Biochemist: The target is small ribosomal subunit protein uS10: MAGQKIRIRLKAYDHEAIDASARKIVETVTRTGARVVGPVPLPTEKNVYCVIRSPHKYKDSREHFEMRTHKRLIDILDPTPKTVDALMRIDLPASVDVNIQ

The starting nanobody is: QVQLQESGGGLVQAGGSLRLSCAASGTISRIILAGWYRQAPGKERELVAGILSGGSTYYADSVKSRFTISRDNAKNTVYLQMNSLKPEDTAVYYCAALAGGPSLKIYWGQGTQVTVSS

Co-folded model of the target and the binder:
């Protein structure tokens, strides 16, 4: 059978939080002896919102706000039970969404 | 919030089998990683088996080929099939789940005793 791989996807609005979380994952996993590929930045997702500023008082009554979702991909090659235990216990901020495959 | 309840533990003769069950309730769709840990008296809690949401499984060397972790998504239940049991498998077995939500958090069950007599 081919060697096992764990794929971790991170998403966050805060690029500092996602990069710190990615570093924490890489450091944690590396201590267990597994090999790490990444973190690789994935295309940033943009959402643009149109809102009305005071519709009764201003000529330019609309504004656009941009929300960016940063994404990172981390692959862990040949993970061990120690790697899985370390991932089970990892502590990441609430602002970072984590998916592990 | 995720709540975990183990069942299936007990006393068994060496060479025998047991199947542990871990029923999950609460915010189950956010479980990223599930596993079974065990803790013998005077020892640290150790990972026995883990299962990812995609189905990949991982085992401690001491239980490899004898134990099988599985999950039934329809029942929101994680299983540990334990075969060829040895006295050194005697421990309290804990179900654990890593789940997302407001923050990433590990959840523990209360534990179920497994005792293997010689």
């Amino acid at each position: 059978m081919a060697g096992q791989k764990i794929r971790i996807r991170l998403k966050a609005y805060d690029h500092e939080a996602i990069d710190a979380s990615a570093r924490k994952i890489v450091e944690t996993v590396t201590r267990t002896g597994a090999r790490v590929v990444g973190p690789v930045p994935l295309p940033t997702e943009k959402n643009v919102y149109c809102v009305i500023r005071s519709p009764h008082k201003y000529k330019d009554s609309r504004e656009h706000f941009e929300m960016r979702t940063h994404k990172r991909l981390i692959d862990i090659l040949d993970p061990t039970p120690k790697t899985v235990d370390a991932l089970m216990r990892i502590d990441l901020p609430a602002s970072v969404d984590v998916n592990i495959q | 919030q995720v709540q975990l309840q183990e069942s299936g533990g007990g006393l068994v003769q060496a060479g025998g089998s047991l199947r542990l069950s871990c029923a999950a309730s609460g915010t189950i769709s956010r479980i990223i990683l599930a596993g079974w840990y065990r803790q013998a008296p005077g020892k640290e809690r150790e990972l026995v088996a883990g299962i990812l949401s995609g189905g990949s499984t991982y085992y401690a060397d001491s239980v490899k080929s004898r134990f099988t972790i599985s999950r039934d998504n329809a029942k929101n239940t994680v299983y540990l099939q334990m075969n060829s049991l040895k006295p050194e498998d005697t421990a309290v077995y804990y179900c654990a789940a890593l789940a997302g939500g407001p923050s990433l958090k590990i959840y523990w069950g209360q534990g179920t005793q497994v005792t293997v007599s010689s």

How does it sit?

Structural biologist: Across a helix and a strand. Binder Leu33, Leu47, Leu98 and Ile106 cover the target helix around Val84 and Met88, and binder Tyr37 hydrogen-bonds to its Asp85. CDR1 and CDR2 meet the target strand from Asp97 to Gln101. All structures and binding effects here are predictions, not experimental findings. Numbering runs sequentially along each chain.

Biochemist: The first trial puts phenylalanine in place of Ala96 and valine in place of Ile106 in the binder's CDR3. Ala96 grazes target Met88, and Ile106 rests on it. Do these swaps compromise recognition?

Structural biologist: Yes, severely, in the prediction. No reliable pose emerges. Crowding or lost packing could be responsible.

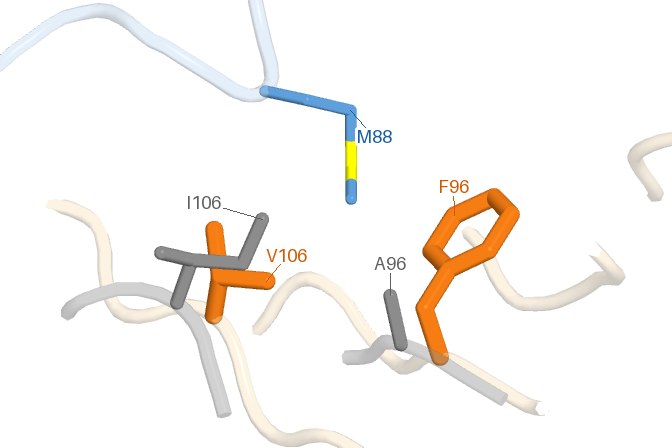
Binder Phe96 and Val106 by target Met88, with old side chains gray, new ones orange and target residues blue. Throughout, dashed lines are the polar contacts of just the one model drawn; the text follows the consensus of the predictions, so the two can differ.

Biochemist: Would I regret ordering leucine in place of Ile32 with serine in place of Leu98? The originals touch target Ile100 and Met88, respectively.

Structural biologist: Not really; predicted binding is about unchanged. Leu32 spans target Val98 to Ile100 and Ser98 hydrogen-bonds to Met88's backbone, but binder Arg30 loses its salt bridge, perhaps offsetting that. We keep the parent sequence, our best so far.

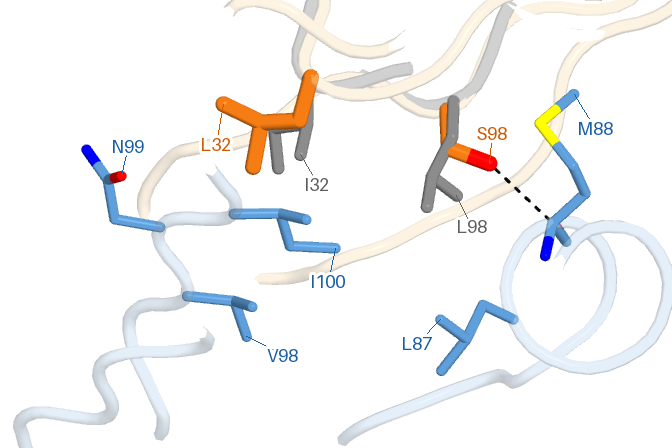
Binder Leu32 and Ser98 with target Met88, Val98 and Ile100.

Biochemist: In CDR2, Tyr58 lies against target Gln4, Ile6, Pro79 and Val84. Gain, loss or no change from aspartate in place of Tyr58?

Structural biologist: A large predicted loss. The pose changes, with Asp58 against target Pro81 and Lys82. A small charged group probably cannot cover the ring's largely nonpolar patch.

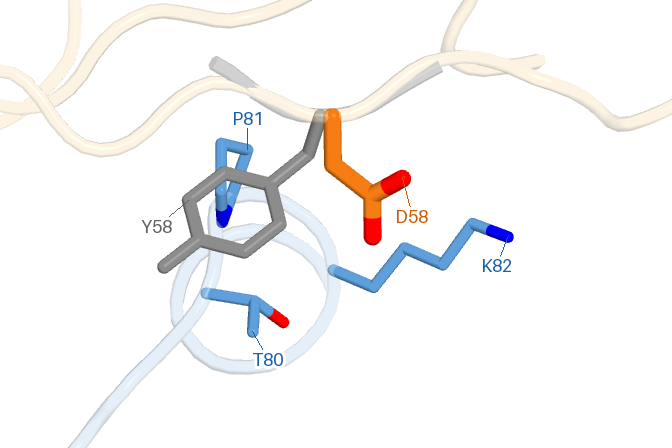
Binder Asp58 by target Pro81 and Lys82, with the old binder overlaid.

Biochemist: Does glutamate in place of that Tyr58, with isoleucine in place of Leu104, compromise recognition? Leu104 contacts target Leu92 and Val98.

Structural biologist: Yes, predicted recognition suffers badly, with no dependable pose. Glutamate may share aspartate's problem, though the swaps aren't separated.

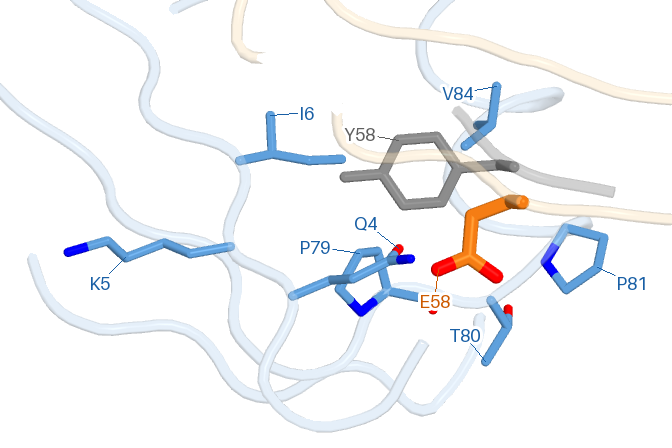
Binder Glu58 with target Gln4, Ile6, Pro79 and Val84.

Biochemist: CDR1's Leu33 touches target Val84, Leu87 and Met88. Would I regret isoleucine in place of Leu33?

Structural biologist: No, predicted binding improves, and this becomes the parent sequence. Ile33 touches target Met88 and Ile100, so its earlier branching may fit better between helix and strand.

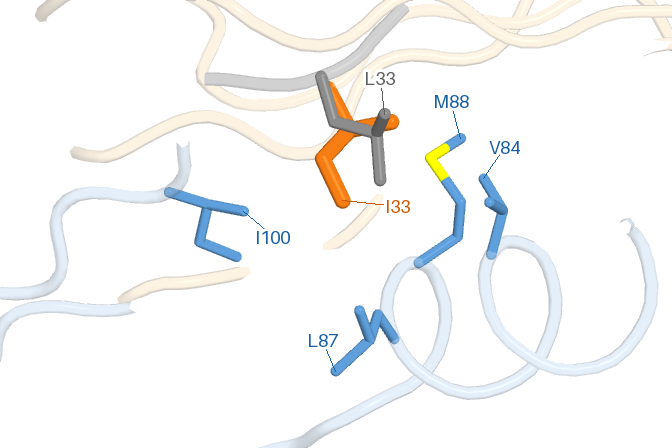
Binder Ile33 among target Val84, Leu87, Met88 and Ile100.

Biochemist: Gain, loss or no change from tryptophan in place of Tyr58, on the target's Ile6 patch?

Structural biologist: A predicted loss. Trp58 keeps the same partners and adds a hydrogen bond to target Gln4, so the contacts don't explain it.

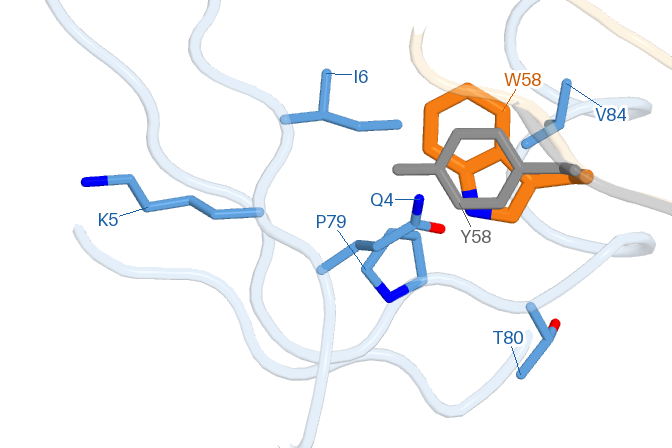
Binder Trp58 with target Gln4, Ile6, Pro79 and Val84.

Biochemist: Does glycine in place of Tyr58, on that same patch, compromise recognition?

Structural biologist: Yes, heavily; the prediction finds no convincing pose. Removing the ring presumably removes an anchor.

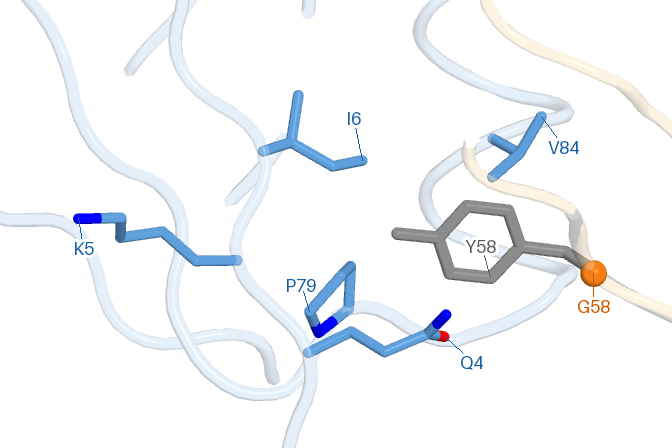
Binder Gly58 overlaid on the earlier pose, near target Ile6 and Pro79.

Biochemist: Would I regret serine in place of Ala97 with glutamine in place of Gly100? Ala97 brushes target Met88; Gly100 has no consistent partner.

Structural biologist: No, predicted binding improves, and both join the parent sequence. Ser97 still only brushes Met88. Gln100 lies against target Asp97, and both it and binder Arg30 hydrogen-bond to target Val98's backbone. Engaging that strand edge may help, but neither swap is isolated.

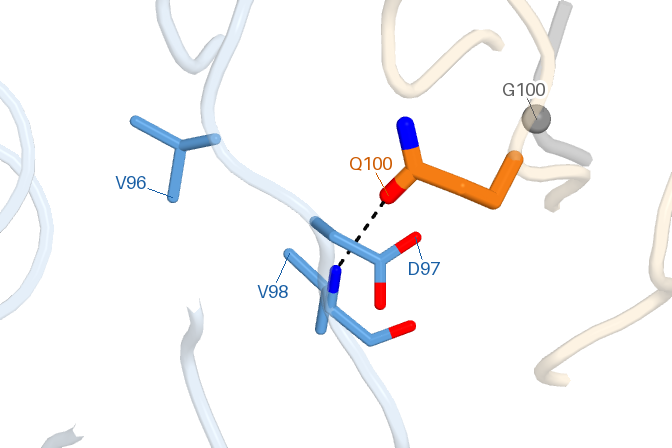
Binder Gln100 beside target Val96, Asp97 and Val98.

Biochemist: Tyr58 still covers its patch. In this background, gain, loss or no change from tryptophan in place of Tyr58?

Structural biologist: A large predicted loss. Trp58 hydrogen-bonds to target Gln4 and Pro79's backbone, while binder Gln100 leaves target Asp97. Perhaps the bigger ring disturbs the overall seating.

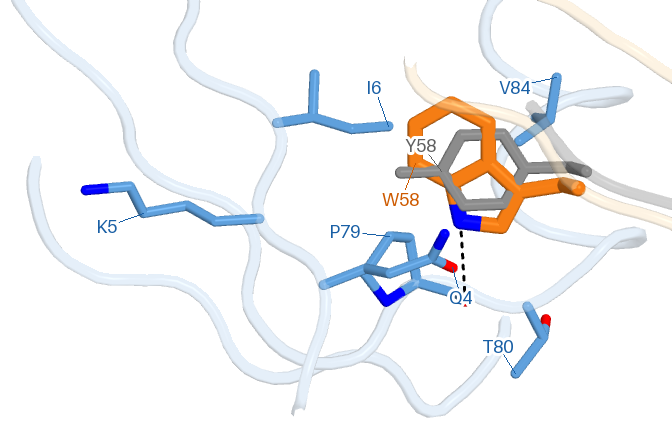
Binder Trp58 beside target Gln4, Ile6 and Pro79.

Biochemist: Do phenylalanine in place of Ile32 and alanine in place of Ser97 compromise recognition? Ile32 contacts target Ile100; Ser97 skims Met88.

Structural biologist: No, predicted recognition is essentially unaffected, and neither is kept. Phe32 covers target Val98 to Ile100 and Ala97 skims Met88, but binder Leu52 and Gln100 lose some packing, possibly cancelling any benefit.

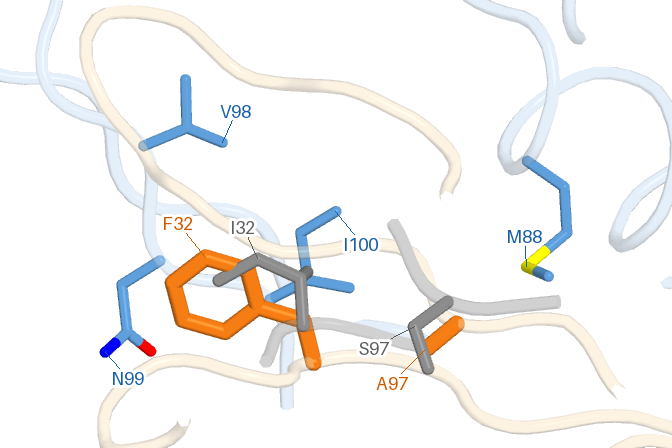
Binder Phe32 and Ala97 with target Met88, Val98 and Ile100.

Biochemist: Would I regret arginine in place of Gln100, which meets target Asp97 and Val98's backbone?

Structural biologist: Probably; predicted binding worsens. Arg100 bonds to the backbone of target Pro93 and Val96 instead, with no salt bridge to Asp97. Glutamine's shorter reach may suit the strand better.

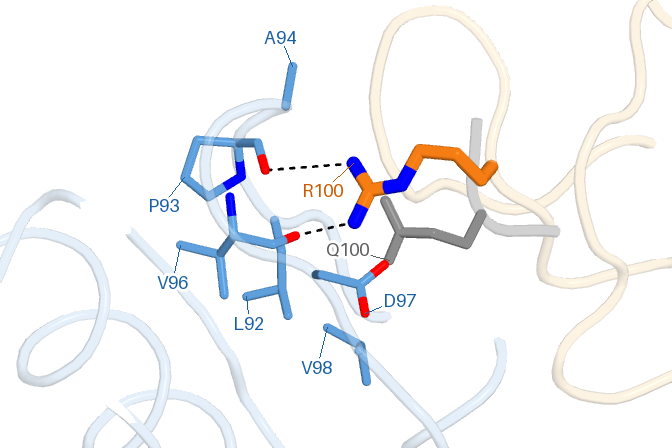
Binder Arg100 near target Pro93, Val96 and Asp97.

Biochemist: Gain, loss or no change from phenylalanine in place of Ile32 with aspartate in place of Gly101? Ile32 touches target Ile100; Gly101 has no regular contact.

Structural biologist: A predicted gain, and both enter the parent sequence. Phe32 again covers target Val98 to Ile100. Asp101 finds no partner, but binder Gln100, Pro102 and Ser103 gain contacts with target Val96, Ala94 and Pro93, respectively. Replacing flexible glycine may settle CDR3, though the credit remains shared.

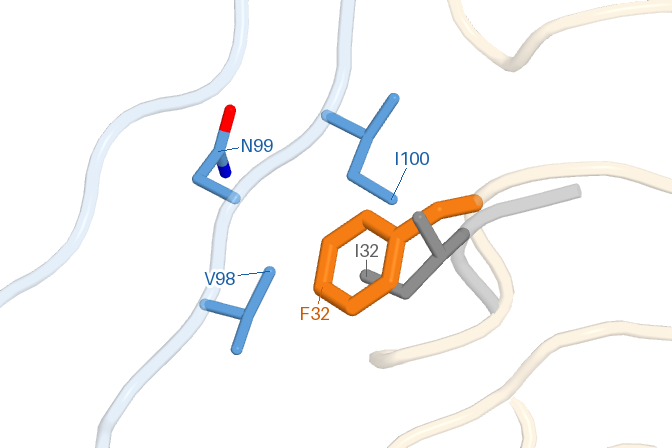
Binder Phe32 against target Val98, Asn99 and Ile100.

Biochemist: Do glutamate in place of Leu52 and leucine in place of Ile106 compromise recognition? The originals sit on target Ile6 and Met88, respectively.

Structural biologist: Yes, greatly, as modelled. Leu106 keeps Met88, but Glu52 leaves Ile6, and binder Leu104 loses its backbone hydrogen bond to target Leu92. Charge at a nonpolar contact is one plausible cause.

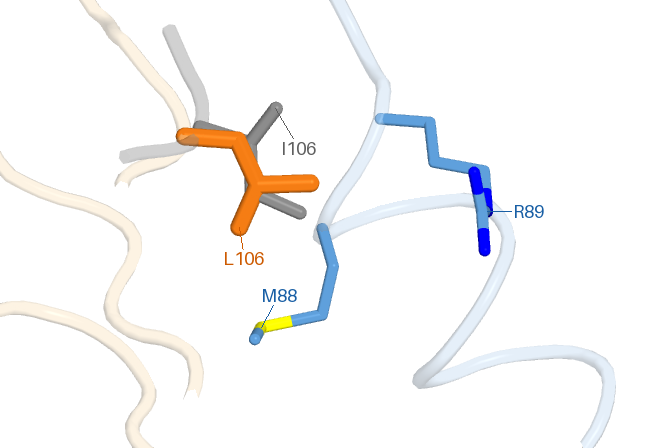
Binder Leu106 by target Met88 and Arg89.

Biochemist: Would I regret threonine in place of both Ala96 and Ser97, each just grazing target Met88?

Structural biologist: Probably; predicted binding weakens. Both still only graze it, and binder Ser103 loses target Pro93. Branched side chains might distort CDR3's base.

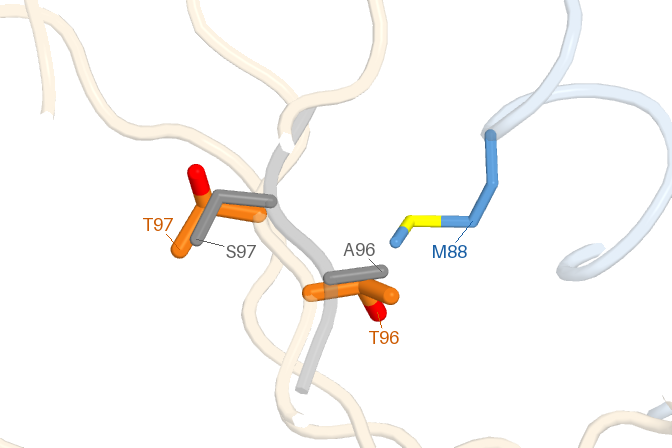
Binder Thr96 and Thr97 near target Met88.

Biochemist: Leu104 nestles against target Leu92 and Val98, pairing backbones with Leu92. Gain, loss or no change from tryptophan in place of Leu104?

Structural biologist: A large predicted loss. Trp104 reaches target Ile100 and hydrogen-bonds to Ile90's backbone, but the Leu92 pairing disappears. Its bulk probably displaces the loop.

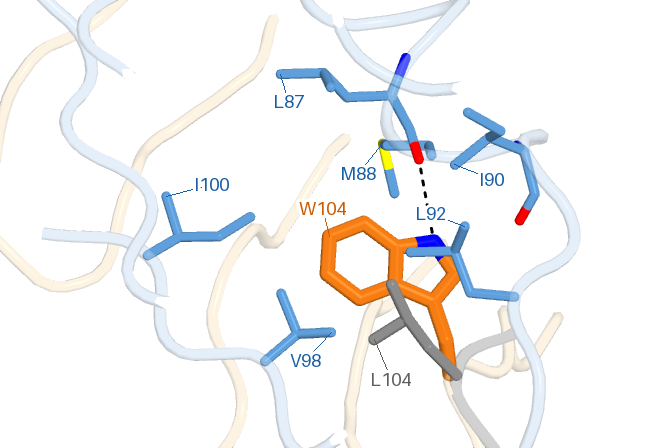
Binder Trp104 among target Ile90, Leu92, Val98 and Ile100.

Biochemist: Does phenylalanine in place of Leu98, which rests on target Met88, compromise recognition?

Structural biologist: Yes, predicted recognition declines, although Phe98 adds target Leu87, Ile90 and Ile100. The contacts give no clear reason; the space may be tight for a ring.

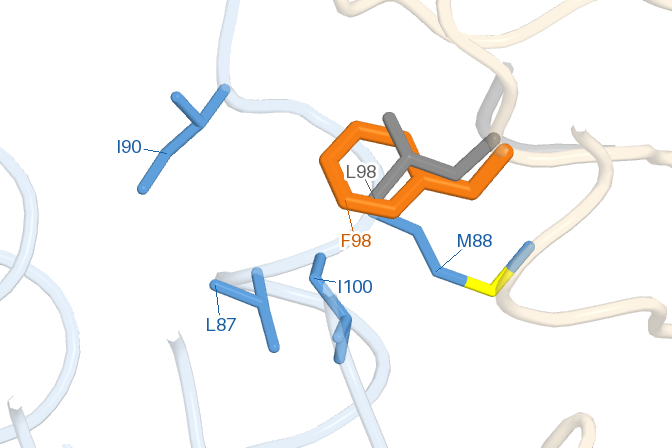
Binder Phe98 among target Leu87, Met88, Ile90 and Ile100.

Biochemist: Would I regret threonine in place of Arg30 with aspartate in place of Leu52? Arg30 salt-bridges target Asp97 and hydrogen-bonds to Val98's backbone; Leu52 contacts Ile6.

Structural biologist: Probably; predicted binding is far worse, without a trustworthy pose. Losing the salt bridge or putting charge beside Ile6 could explain it.

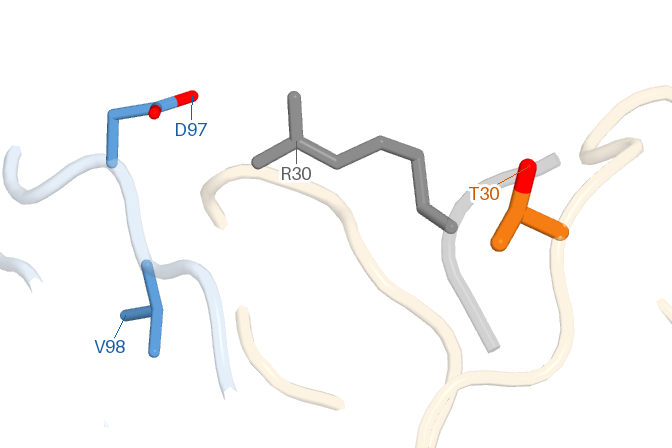
Binder Thr30 overlaid on the earlier pose, near target Asp97 and Val98.

Biochemist: With those same contacts, gain, loss or no change from isoleucine in place of Arg30 and histidine in place of Leu52?

Structural biologist: A large predicted loss, again with no credible pose. Isoleucine cannot form a salt bridge and histidine is more polar than leucine; either might matter.

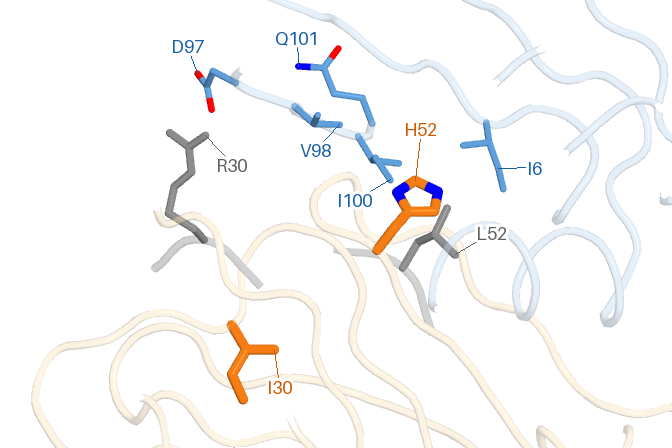
Binder Ile30 and His52 with target Ile6, Asp97 and Val98.

Biochemist: Does isoleucine in place of Asp101, which has no lasting target contact, compromise recognition?

Structural biologist: No, predicted recognition barely changes, so Asp101 stays. Ile101 also lacks a partner, while binder Ser103 trades packing for a hydrogen bond to target Ala94's backbone. Charge here seems unnecessary.

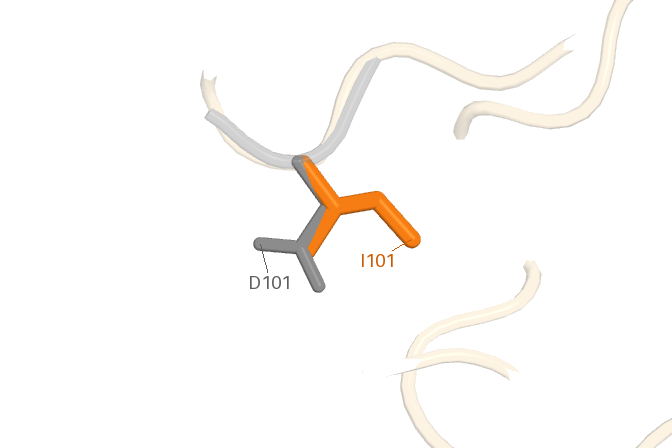
Binder Ile101, with no target residue close enough to draw.

Biochemist: Which design comes out best?

Structural biologist: The one carrying Phe32, Ile33, Ser97, Gln100 and Asp101, predicted to bind far better than the start, with a confidently modelled interface: QVQLQESGGGLVQAGGSLRLSCAASGTISRIFIAGWYRQAPGKERELVAGILSGGSTYYADSVKSRFTISRDNAKNTVYLQMNSLKPEDTAVYYCASLAQDPSLKIYWGQGTQVTVSS

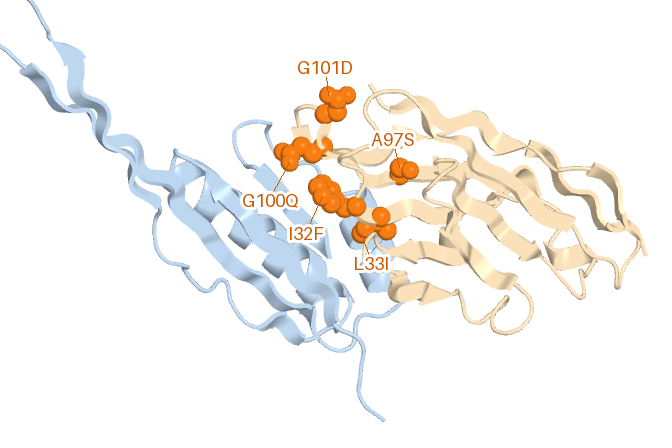
The final complex, target pale blue and binder pale orange, with changed side chains as orange spheres.

Biochemist: What does this target want from a binder?

Structural biologist: The predictions favor closely fitted nonpolar packing bordered by hydrogen bonds. On the target helix, that means binder Ile33, Leu98 and Ile106 around Met88, with Leu47 and Tyr37 at Asp85. The target's Ile6 patch prefers binder Tyr58 and appears to suit Leu52. Along the target strand, the favored design has Arg30 pairing with Asp97, Phe32 covering Val98 to Ile100, and Ser53 and Gln100 bonding to backbone. Binder Leu104 fits against target Leu92, while binder position 101 accepts aspartate or isoleucine.

The predictions argue against acidic residues, glycine or tryptophan at binder position 58, large rings at 98 and 104, and arginine at 100. Less certainly, since those swaps came in pairs, they discourage polar residues at 52, replacing Arg30, and extra bulk at 96 and 97.